# Side-chain swaps in a nanobody against riboflavin kinase

The target is riboflavin kinase from Rikenellaceae.

Target sequence: MVVEGTVTEGRRLGRELGFPTANIPVPDDFPAEDGVYEAWAETDDGARYRAMSNLGRNPSVGTTERRLETHLFGFDGTLYGRVLRVELGCRIRGERVFASLGELRAQIERDKRTILNLR

Starting nanobody, numbered sequentially along the chain: QVQLQESGGGLVQPGSSLRLSCAASGFTFSKFDMAWVRQAPGKGPEWVSSIDDDGSDAWYATSVKGRFSISRDNPSKTLYLQMNSLRPEDSAVYYCARIIYREFKSPVDYRGQGTQVTVSS

Structure prediction before any mutation:
């Protein structure tokens, strides 16, 4: 499954965790379950990155719209305003809540290891 | 049920210090990051400070850094905010908050009823 769109600004939390994200709006009826996915991302200059994506809803500040939030492994720079093409692979888990920033960071690091070991 | 009870507010002069306390119950306090949030009349909520679950790391808003100190005592299930060099712009209702994190999204919080801090000359 492929999602393509113009990247909107990522959330500050991702940058503080060391996992900045590129965010793309997704139609409410997009035929995939919400959750965390392995992915490949292609930037508009043709470069291709292994990635992880969260498909879900963002309840912050007046929006409940569905979004794909993608972290590109090894990417350094900004994608805001650029077109990104994301190819979703397997869903590796559902969305979760976390009591501490440390627990969230540890889960994201486990997810990254899982994804890198799939290929 | 999650309960957060703030105390220690009051009316003070600029330059004074206050120590706020928050008694927590109804959840495993030592598992959660905690925060202080304040709200002045006619303004939206403003994050003040956060502290991680074991108290080893703390974060501060730029407007309070160097003046405020957050701490916690996990055995007594109590969160603290030491406020030094208070200014009139620090006047607000201060809320103790339990933080819930989600993947790549803004955190959400559960807040107590708040304690009023008024700094006036």
């Amino acid at each position: 499954m492929v999602v393509e769109g113009t990247v909107t600004e990522g959330r500050r939390l991702g940058r503080e965790l060391g996992f900045p994200t590129a965010n793309i709006p997704v139609p409410d009826d997009f035929p995939a379950e919400d959750g965390v996915y392995e992915a490949w991302a292609e930037t508009d200059d043709g470069a291709r990155y292994r990635a992880m994506s969260n498909l879900g809803r963002n309840p912050s500040v007046g929006t409940t719209e569905r979004r794909l939030e993608t972290h590109l492994f090894g990417f350094d720079g900004t994608l805001y305003g650029r077109v990104l093409r994301v190819e979703l692979g397997c869903r590796i888990r559902g969305e979760r809540v976390f009591a501490s920033l440390g627990e969230l960071r540890a889960q994201i690091e486990r997810d990254k290891r899982t994804i890198l070991n799939l290929r | 049920q999650v309960q957060l009870q703030e105390s220690g507010g009051g009316l003070v002069q600029p330059g004074s210090s206050l120590r706020l306390s928050c008694a927590a119950s109804g959840f495993t306090f030592s598992k959660f990051d905690m925060a202080w949030v304040r709200q002045a009349p006619g303004k939206g909520p403003e994050w003040v400070s956060s502290i991680d679950d074991d108290g080893s790391d703390a974060w501060y808003a730029t407007s309070v850094k160097g003046r405020f100190s957050i701490s916690r005592d996990n055995p007594s299930k109590t969160l603290y905010l030491q406020m030094n060099s208070l200014r009139p712009e620090d006047s607000a209702v201060y809320y103790c908050a339990r933080i819930i994190y989600r993947e790549f999204k803004s955190p959400v919080d559960y807040r107590g009823q708040g304690t009023q801090v008024t700094v006036s000359s």

All structures here are computed, so every effect on binding is a prediction rather than a measurement.

## Mutant 1: D33Q + Y101F

Binder D33, in CDR1, rests against target S100 and hydrogen-bonds to the backbone of A99 and L101. Binder Y101, in CDR3, lies among target L13, F98, A99, S100, L101 and L104, pairing its backbone with that of F98.

Predicted binding is greatly reduced, and the starting design remains the running best. No reliable bound structure emerges, and either swap could be responsible.

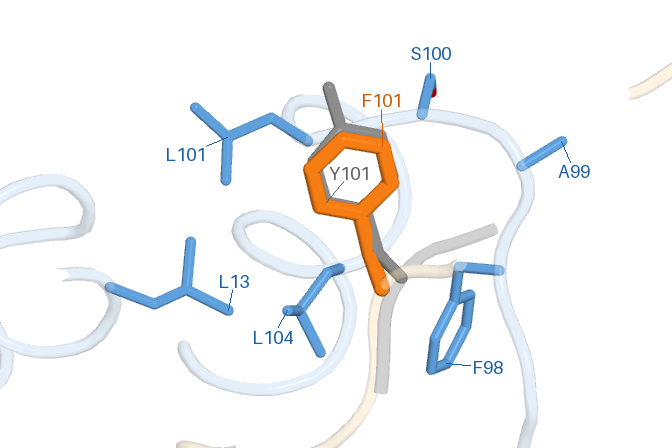
Y101F beside target L13, F98 to L101 and L104, with the old side chain gray, the new one orange and target residues blue. Only one of the repeated predictions is pictured each time, with dashes for its possible hydrogen bonds; a bond that most other predictions lack is treated as absent in the text.

## Mutant 2: Y101V + S106T

Valine replaces the tyrosine lying along the target's F98–S100 loop, while threonine replaces a serine that hydrogen-bonds to target R11.

This mutant is expected to be a much weaker binder than the start. Its placement is uncertain, but valine may be too short to cover the ring's surface.

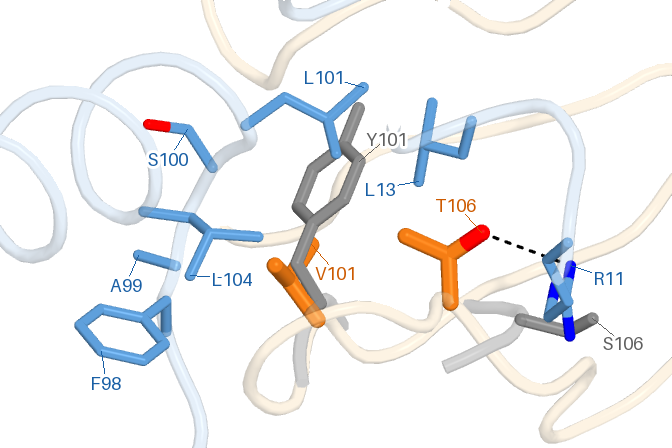
Y101V + S106T with target R11, L13, F98 to L101 and L104.

## Mutant 3: Y101G

This swap removes the side chain that meets target L13, F98, L101 and L104.

Predicted binding is sharply reduced, with no dependable model of the complex. Glycine could still form the backbone hydrogen bond, so the loss probably reflects missing side-chain packing, a floppier loop, or both.

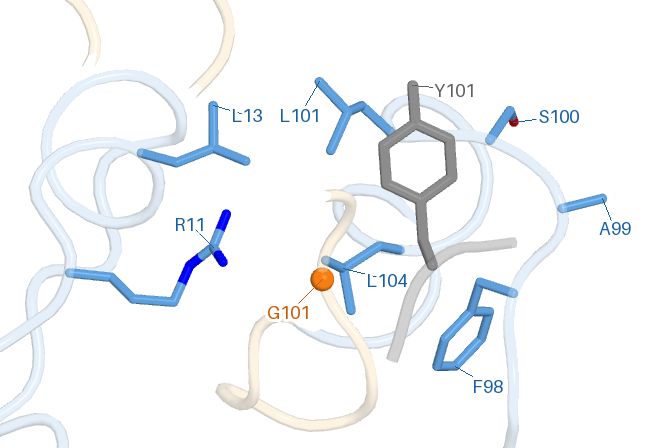
Y101G among target R11, L13, F98 to L101 and L104.

## Mutant 4: Y101H + S106D

Histidine takes the tyrosine's place beside the target leucines, and aspartate replaces the serine bonded to target R11.

A far weaker binder than the start is expected, and its position is unresolved. A smaller, more polar ring may suit the leucines poorly, although the aspartate could also contribute.

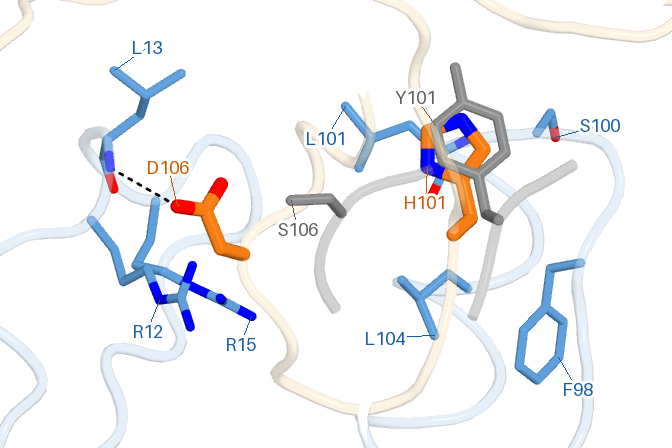
Y101H + S106D near target R12, L13, R15, F98, L101 and L104.

## Mutant 5: K31F

Binder K31, in CDR1, only grazes target A99 and S100.

With phenylalanine here, predicted binding is reduced. The mutant cannot be placed reliably, and the lysine's sparse contacts do not explain the loss.

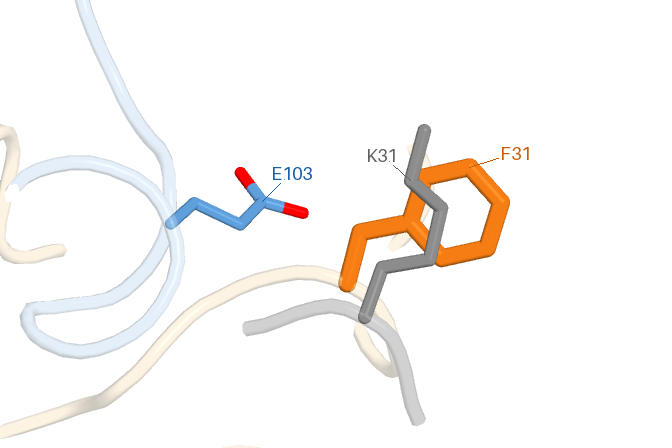
K31F beside the target's E103.

## Mutant 6: S106P

Proline replaces the CDR3 serine that hydrogen-bonds to R11 in a target loop.

Predicted binding is improved, and this mutant becomes the running best, carrying S106P forward. The hydrogen bond disappears and P106 merely brushes target R11. The gain may therefore come from within the binder, with proline restricting CDR3 to a shape that fits the site.

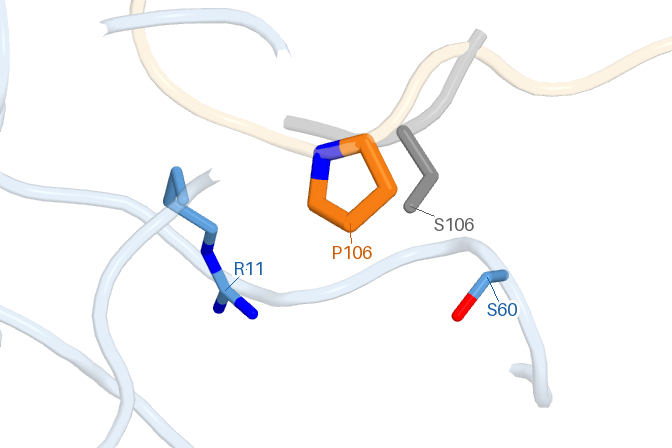
S106P with target R11 and S60.

## Mutant 7: K31W + E103T

Binder K31 skims target A99 and S100. Binder E103 touches target N54 and F98, forms a salt bridge with R93 and hydrogen-bonds to the R96 backbone, close to the like charge of E95.

Against the running best, predicted binding is greatly reduced. W31 finds no lasting partner, while T103 touches target V36, N54 and I108 and hydrogen-bonds to N54 and R93. Despite some new contacts elsewhere, the salt bridge is gone and binder D33 loses its hold on target A99 to L101. Either loss could explain the result.

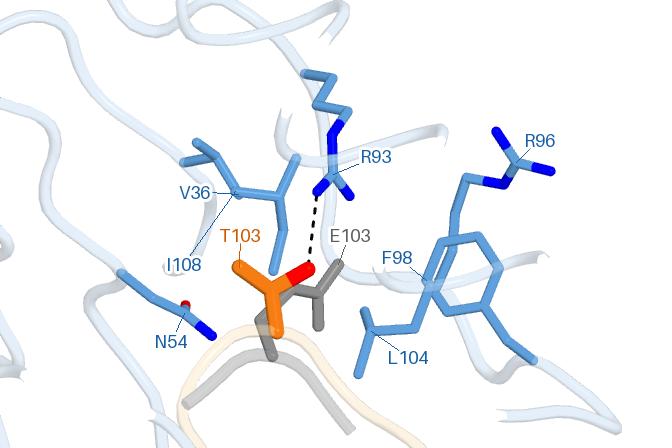
E103T among target V36, N54, R93, R96, F98 and I108.

## Mutant 8: F104H

Binder F104, in CDR3, nestles against target T21, M52, N54, E69, H71 and I108.

The histidine mutant is expected to be a much weaker binder. No trustworthy complex results, but this single swap suggests that the pocket prefers a large nonpolar ring, even though its lining is partly polar.

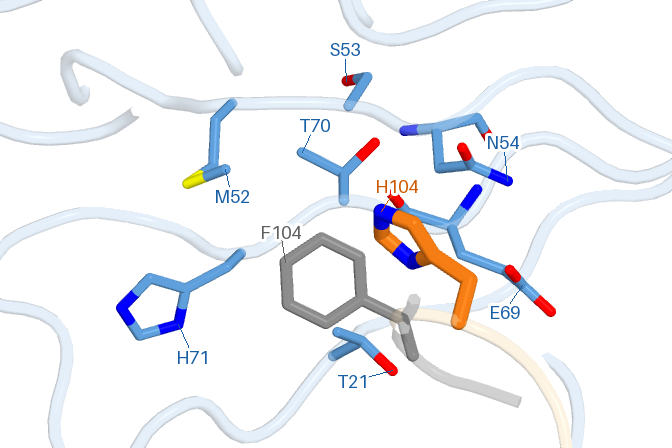
F104H laid onto the running best's pose, near target T21, M52, N54, E69 and H71.

## Mutant 9: F32N + E103I

Binder F32 leans on target A99, and binder E103 bonds to target R93 and the R96 backbone.

Together the swaps leave predicted binding reduced. N32 makes no stable contact, and I103 settles against target V36, N54 and I108, while binder F104 loses touch with I108. The new packing, even with an added salt bridge from binder K105 to target E69, apparently cannot repay what is lost.

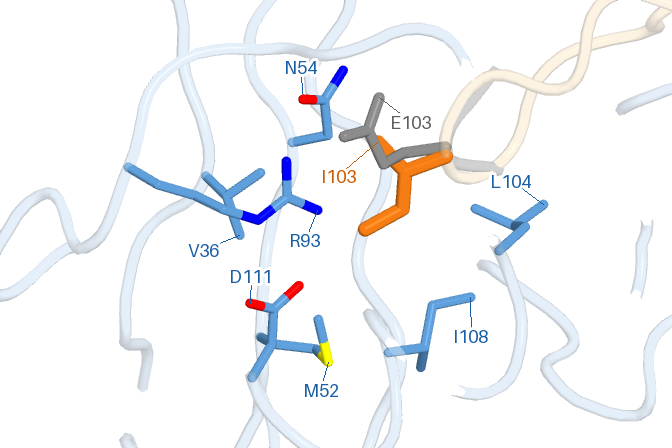
E103I with target V36, M52, N54, R93 and I108.

## Mutant 10: D33L + K105R

Binder D33 holds the backbone of target A99 and L101. Binder K105 lies against target E69 and pairs with E95.

Predicted binding is heavily reduced, and the bound arrangement is uncertain. Arginine preserves the positive charge, whereas leucine's side chain cannot hydrogen-bond, making D33L the likelier cause.

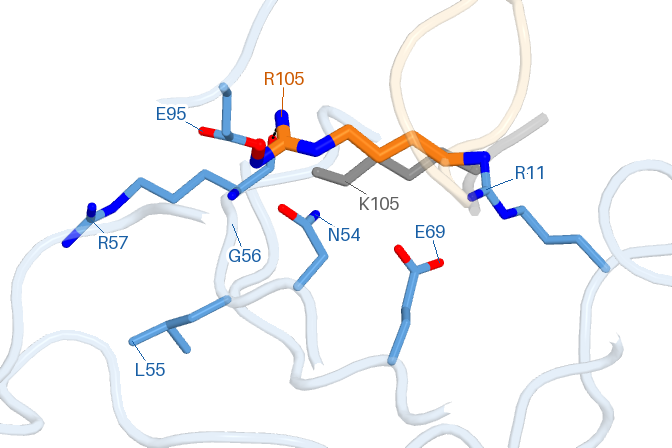
K105R near target N54, G56, R57, E69 and E95.

## Mutant 11: I99F + P106E

Both original residues make only glancing contacts: binder I99 with target F98 and A99, and binder P106 with target R11.

This mutant is expected to be a weaker binder. F99 stays marginal, E106 meets target R11 and L13, and binder K105 gains a salt bridge to target E69. Added contacts may be outweighed by losing proline's stiffness, or by the separation of binder F32 from target A99.

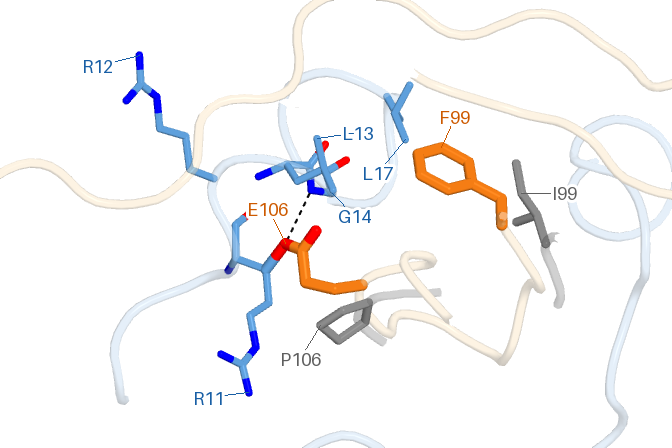
I99F + P106E beside target R11 to G14 and L17.

## Mutant 12: D53N + K105R

Binder D53, in CDR2, touches target S100, while binder K105 contacts the acidic target residues E69 and E95.

A stronger binder is expected, and both swaps join S106P in the running best. N53 stays against target S100. R105 keeps the salt bridge to target E95, reaches N58 and hydrogen-bonds to the R57 backbone. Arginine's longer reach and extra donors plausibly help, but so might removing the charge at binder position 53.

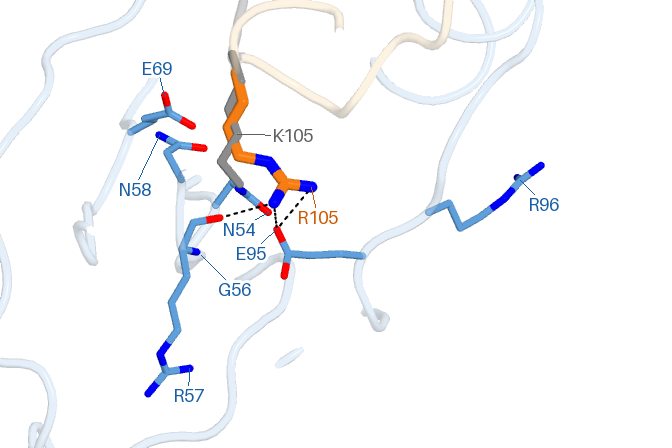
K105R with target R57, N58, E69 and E95.

## Mutant 13: Y101L

In the running best, binder Y101 covers target F98 to L101 and L104.

Predicted binding is greatly reduced with leucine, and no clear binding geometry emerges. Hydrophobicity alone seems insufficient: tyrosine's flat shape, length or hydroxyl may be needed.

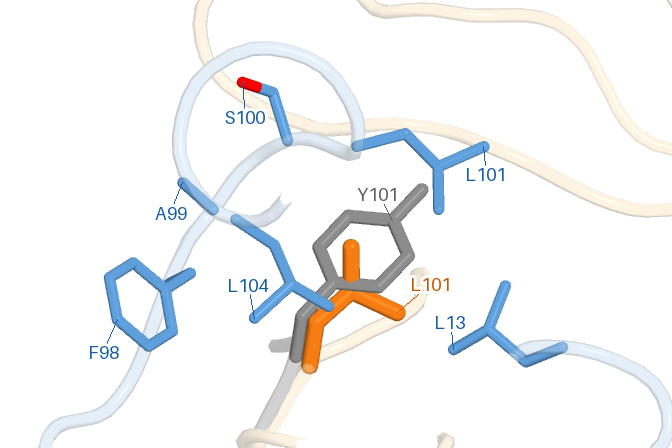
Y101L against target L13, F98 to L101 and L104.

## Mutant 14: D33I + E103L

Two binder carboxylates become nonpolar: D33, bonded to the backbone of target L101, and E103, bonded to target R93 and the R96 backbone.

The result is expected to be a far weaker binder. Its contacts cannot be assigned, but neither new side chain can make those polar bonds, a likely reason for the drop.

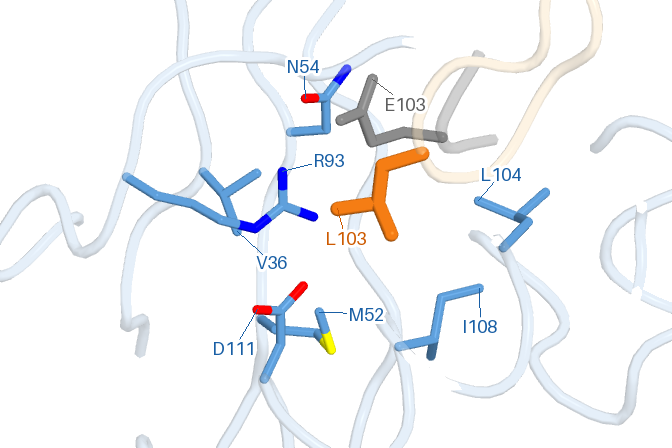
E103L among target V36, M52, N54, R93 and I108.

## Mutant 15: F104H + R105E

Binder F104 now sits against target F19, T21, E69 and I108, while binder R105 engages target R57, N58 and E95.

Predicted binding is steeply reduced, without a credible bound structure. F104H was already costly alone, and glutamate may add repulsion from target E69 and E95.

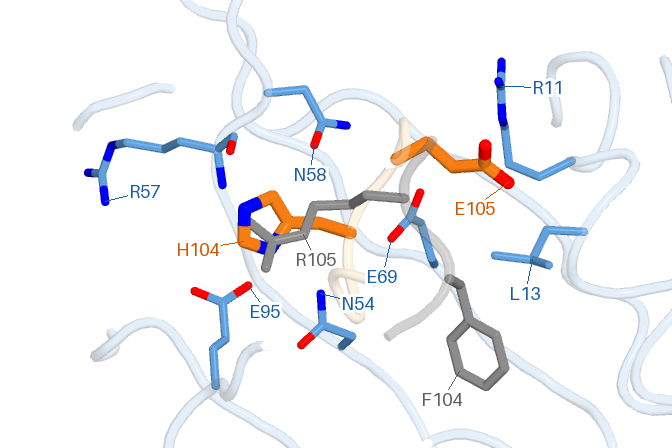
F104H + R105E laid onto the running best's pose, near target N54, R57, N58, E69 and E95.

## Mutant 16: D52N + W59R

Neither D52 nor W59, both in the binder's CDR2, has a persistent target contact in the running best.

Predicted binding is improved, and both swaps enter the running best. N52 remains unengaged, but R59 forms a salt bridge with E16 on a target helix. Binder E103 also loses its close like-charge approach to target E95. The new ion pair is the most direct explanation, though D52N may share the credit.

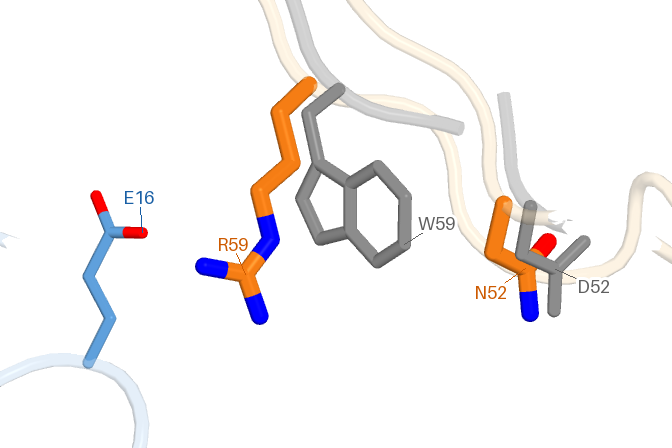
D52N + W59R with target E16.

## Mutant 17: D33L + P106L

Binder D33 grips target A99 to L101, and binder P106 now rests on target R11.

With leucine at both positions, a much weaker binder is expected. The complex is poorly defined. Losing aspartate's hydrogen bond, proline's restraint, or both would fit the earlier mutants.

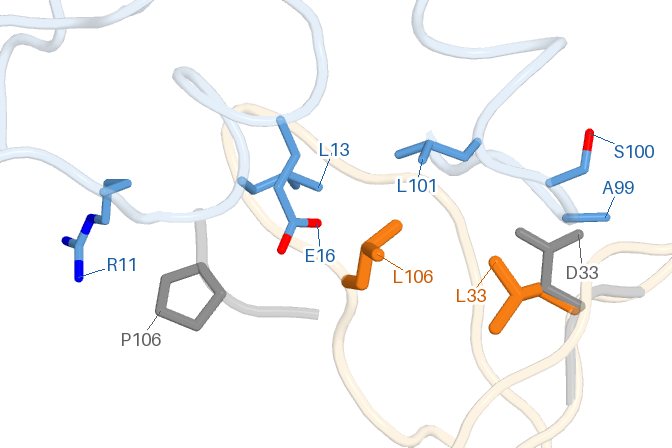
D33L + P106L laid onto the running best's pose, beside target R11, L13 and A99 to L101.

## Mutant 18: K31V + I99Y

Binder K31 lightly contacts target A99 and S100, as binder I99 does target F98 and A99.

Predicted binding is greatly reduced, so the running best stands. Both new residues remain at the fringe, and binder N53 parts from target S100. These modest contact changes do not account for so large a loss.

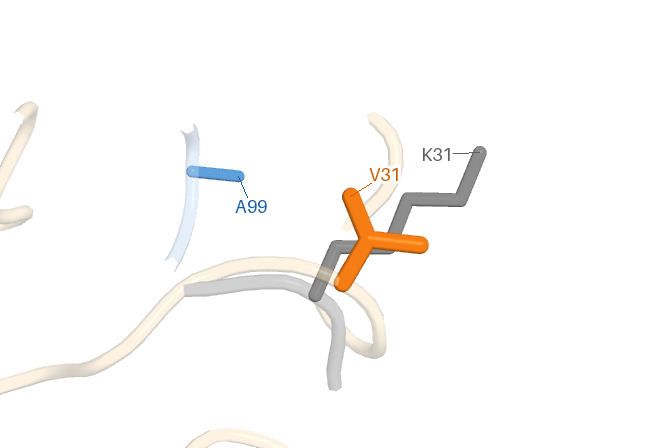
K31V next to target A99.

## What the target wants from a binder

The overall best is mutant 16, carrying D52N + D53N + W59R + K105R + S106P. It is expected to be a much stronger binder than the start, and its interface is modelled with confidence.

Final sequence: QVQLQESGGGLVQPGSSLRLSCAASGFTFSKFDMAWVRQAPGKGPEWVSSINNDGSDARYATSVKGRFSISRDNPSKTLYLQMNSLRPEDSAVYYCARIIYREFRPPVDYRGQGTQVTVSS

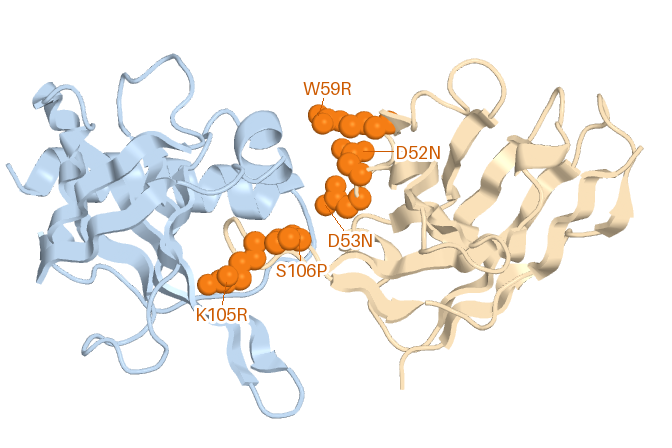
The final complex, with the target pale blue, the binder pale orange and side chains that differ from the start as orange spheres.

The predictions favor keeping two aromatic anchors in CDR3: tyrosine at 101, against the target's F98–S100 loop and nearby leucines, and phenylalanine at 104, against target G14, F19, T21, E69 and I108. They also favor binder D33 for the backbone of target L101, and binder E103 for target R93 and the R96 backbone, although neither carboxylate is swapped alone.

Around this core, predicted binding benefits from proline at binder position 106 and from arginines at 59 and 105, each introduced alongside an aspartate-to-asparagine swap in CDR2. Binder R59 pairs with target E16. The role of R105 is less certain, since its contacts do not persist in the final model.

The predictions argue against smaller or aliphatic residues at binder position 101, histidine at 104, and nonpolar replacements for the two carboxylates. They also favor leaving binder K31 and I99 alone: both make little contact, yet every mutant that changes either is expected to be a weaker binder.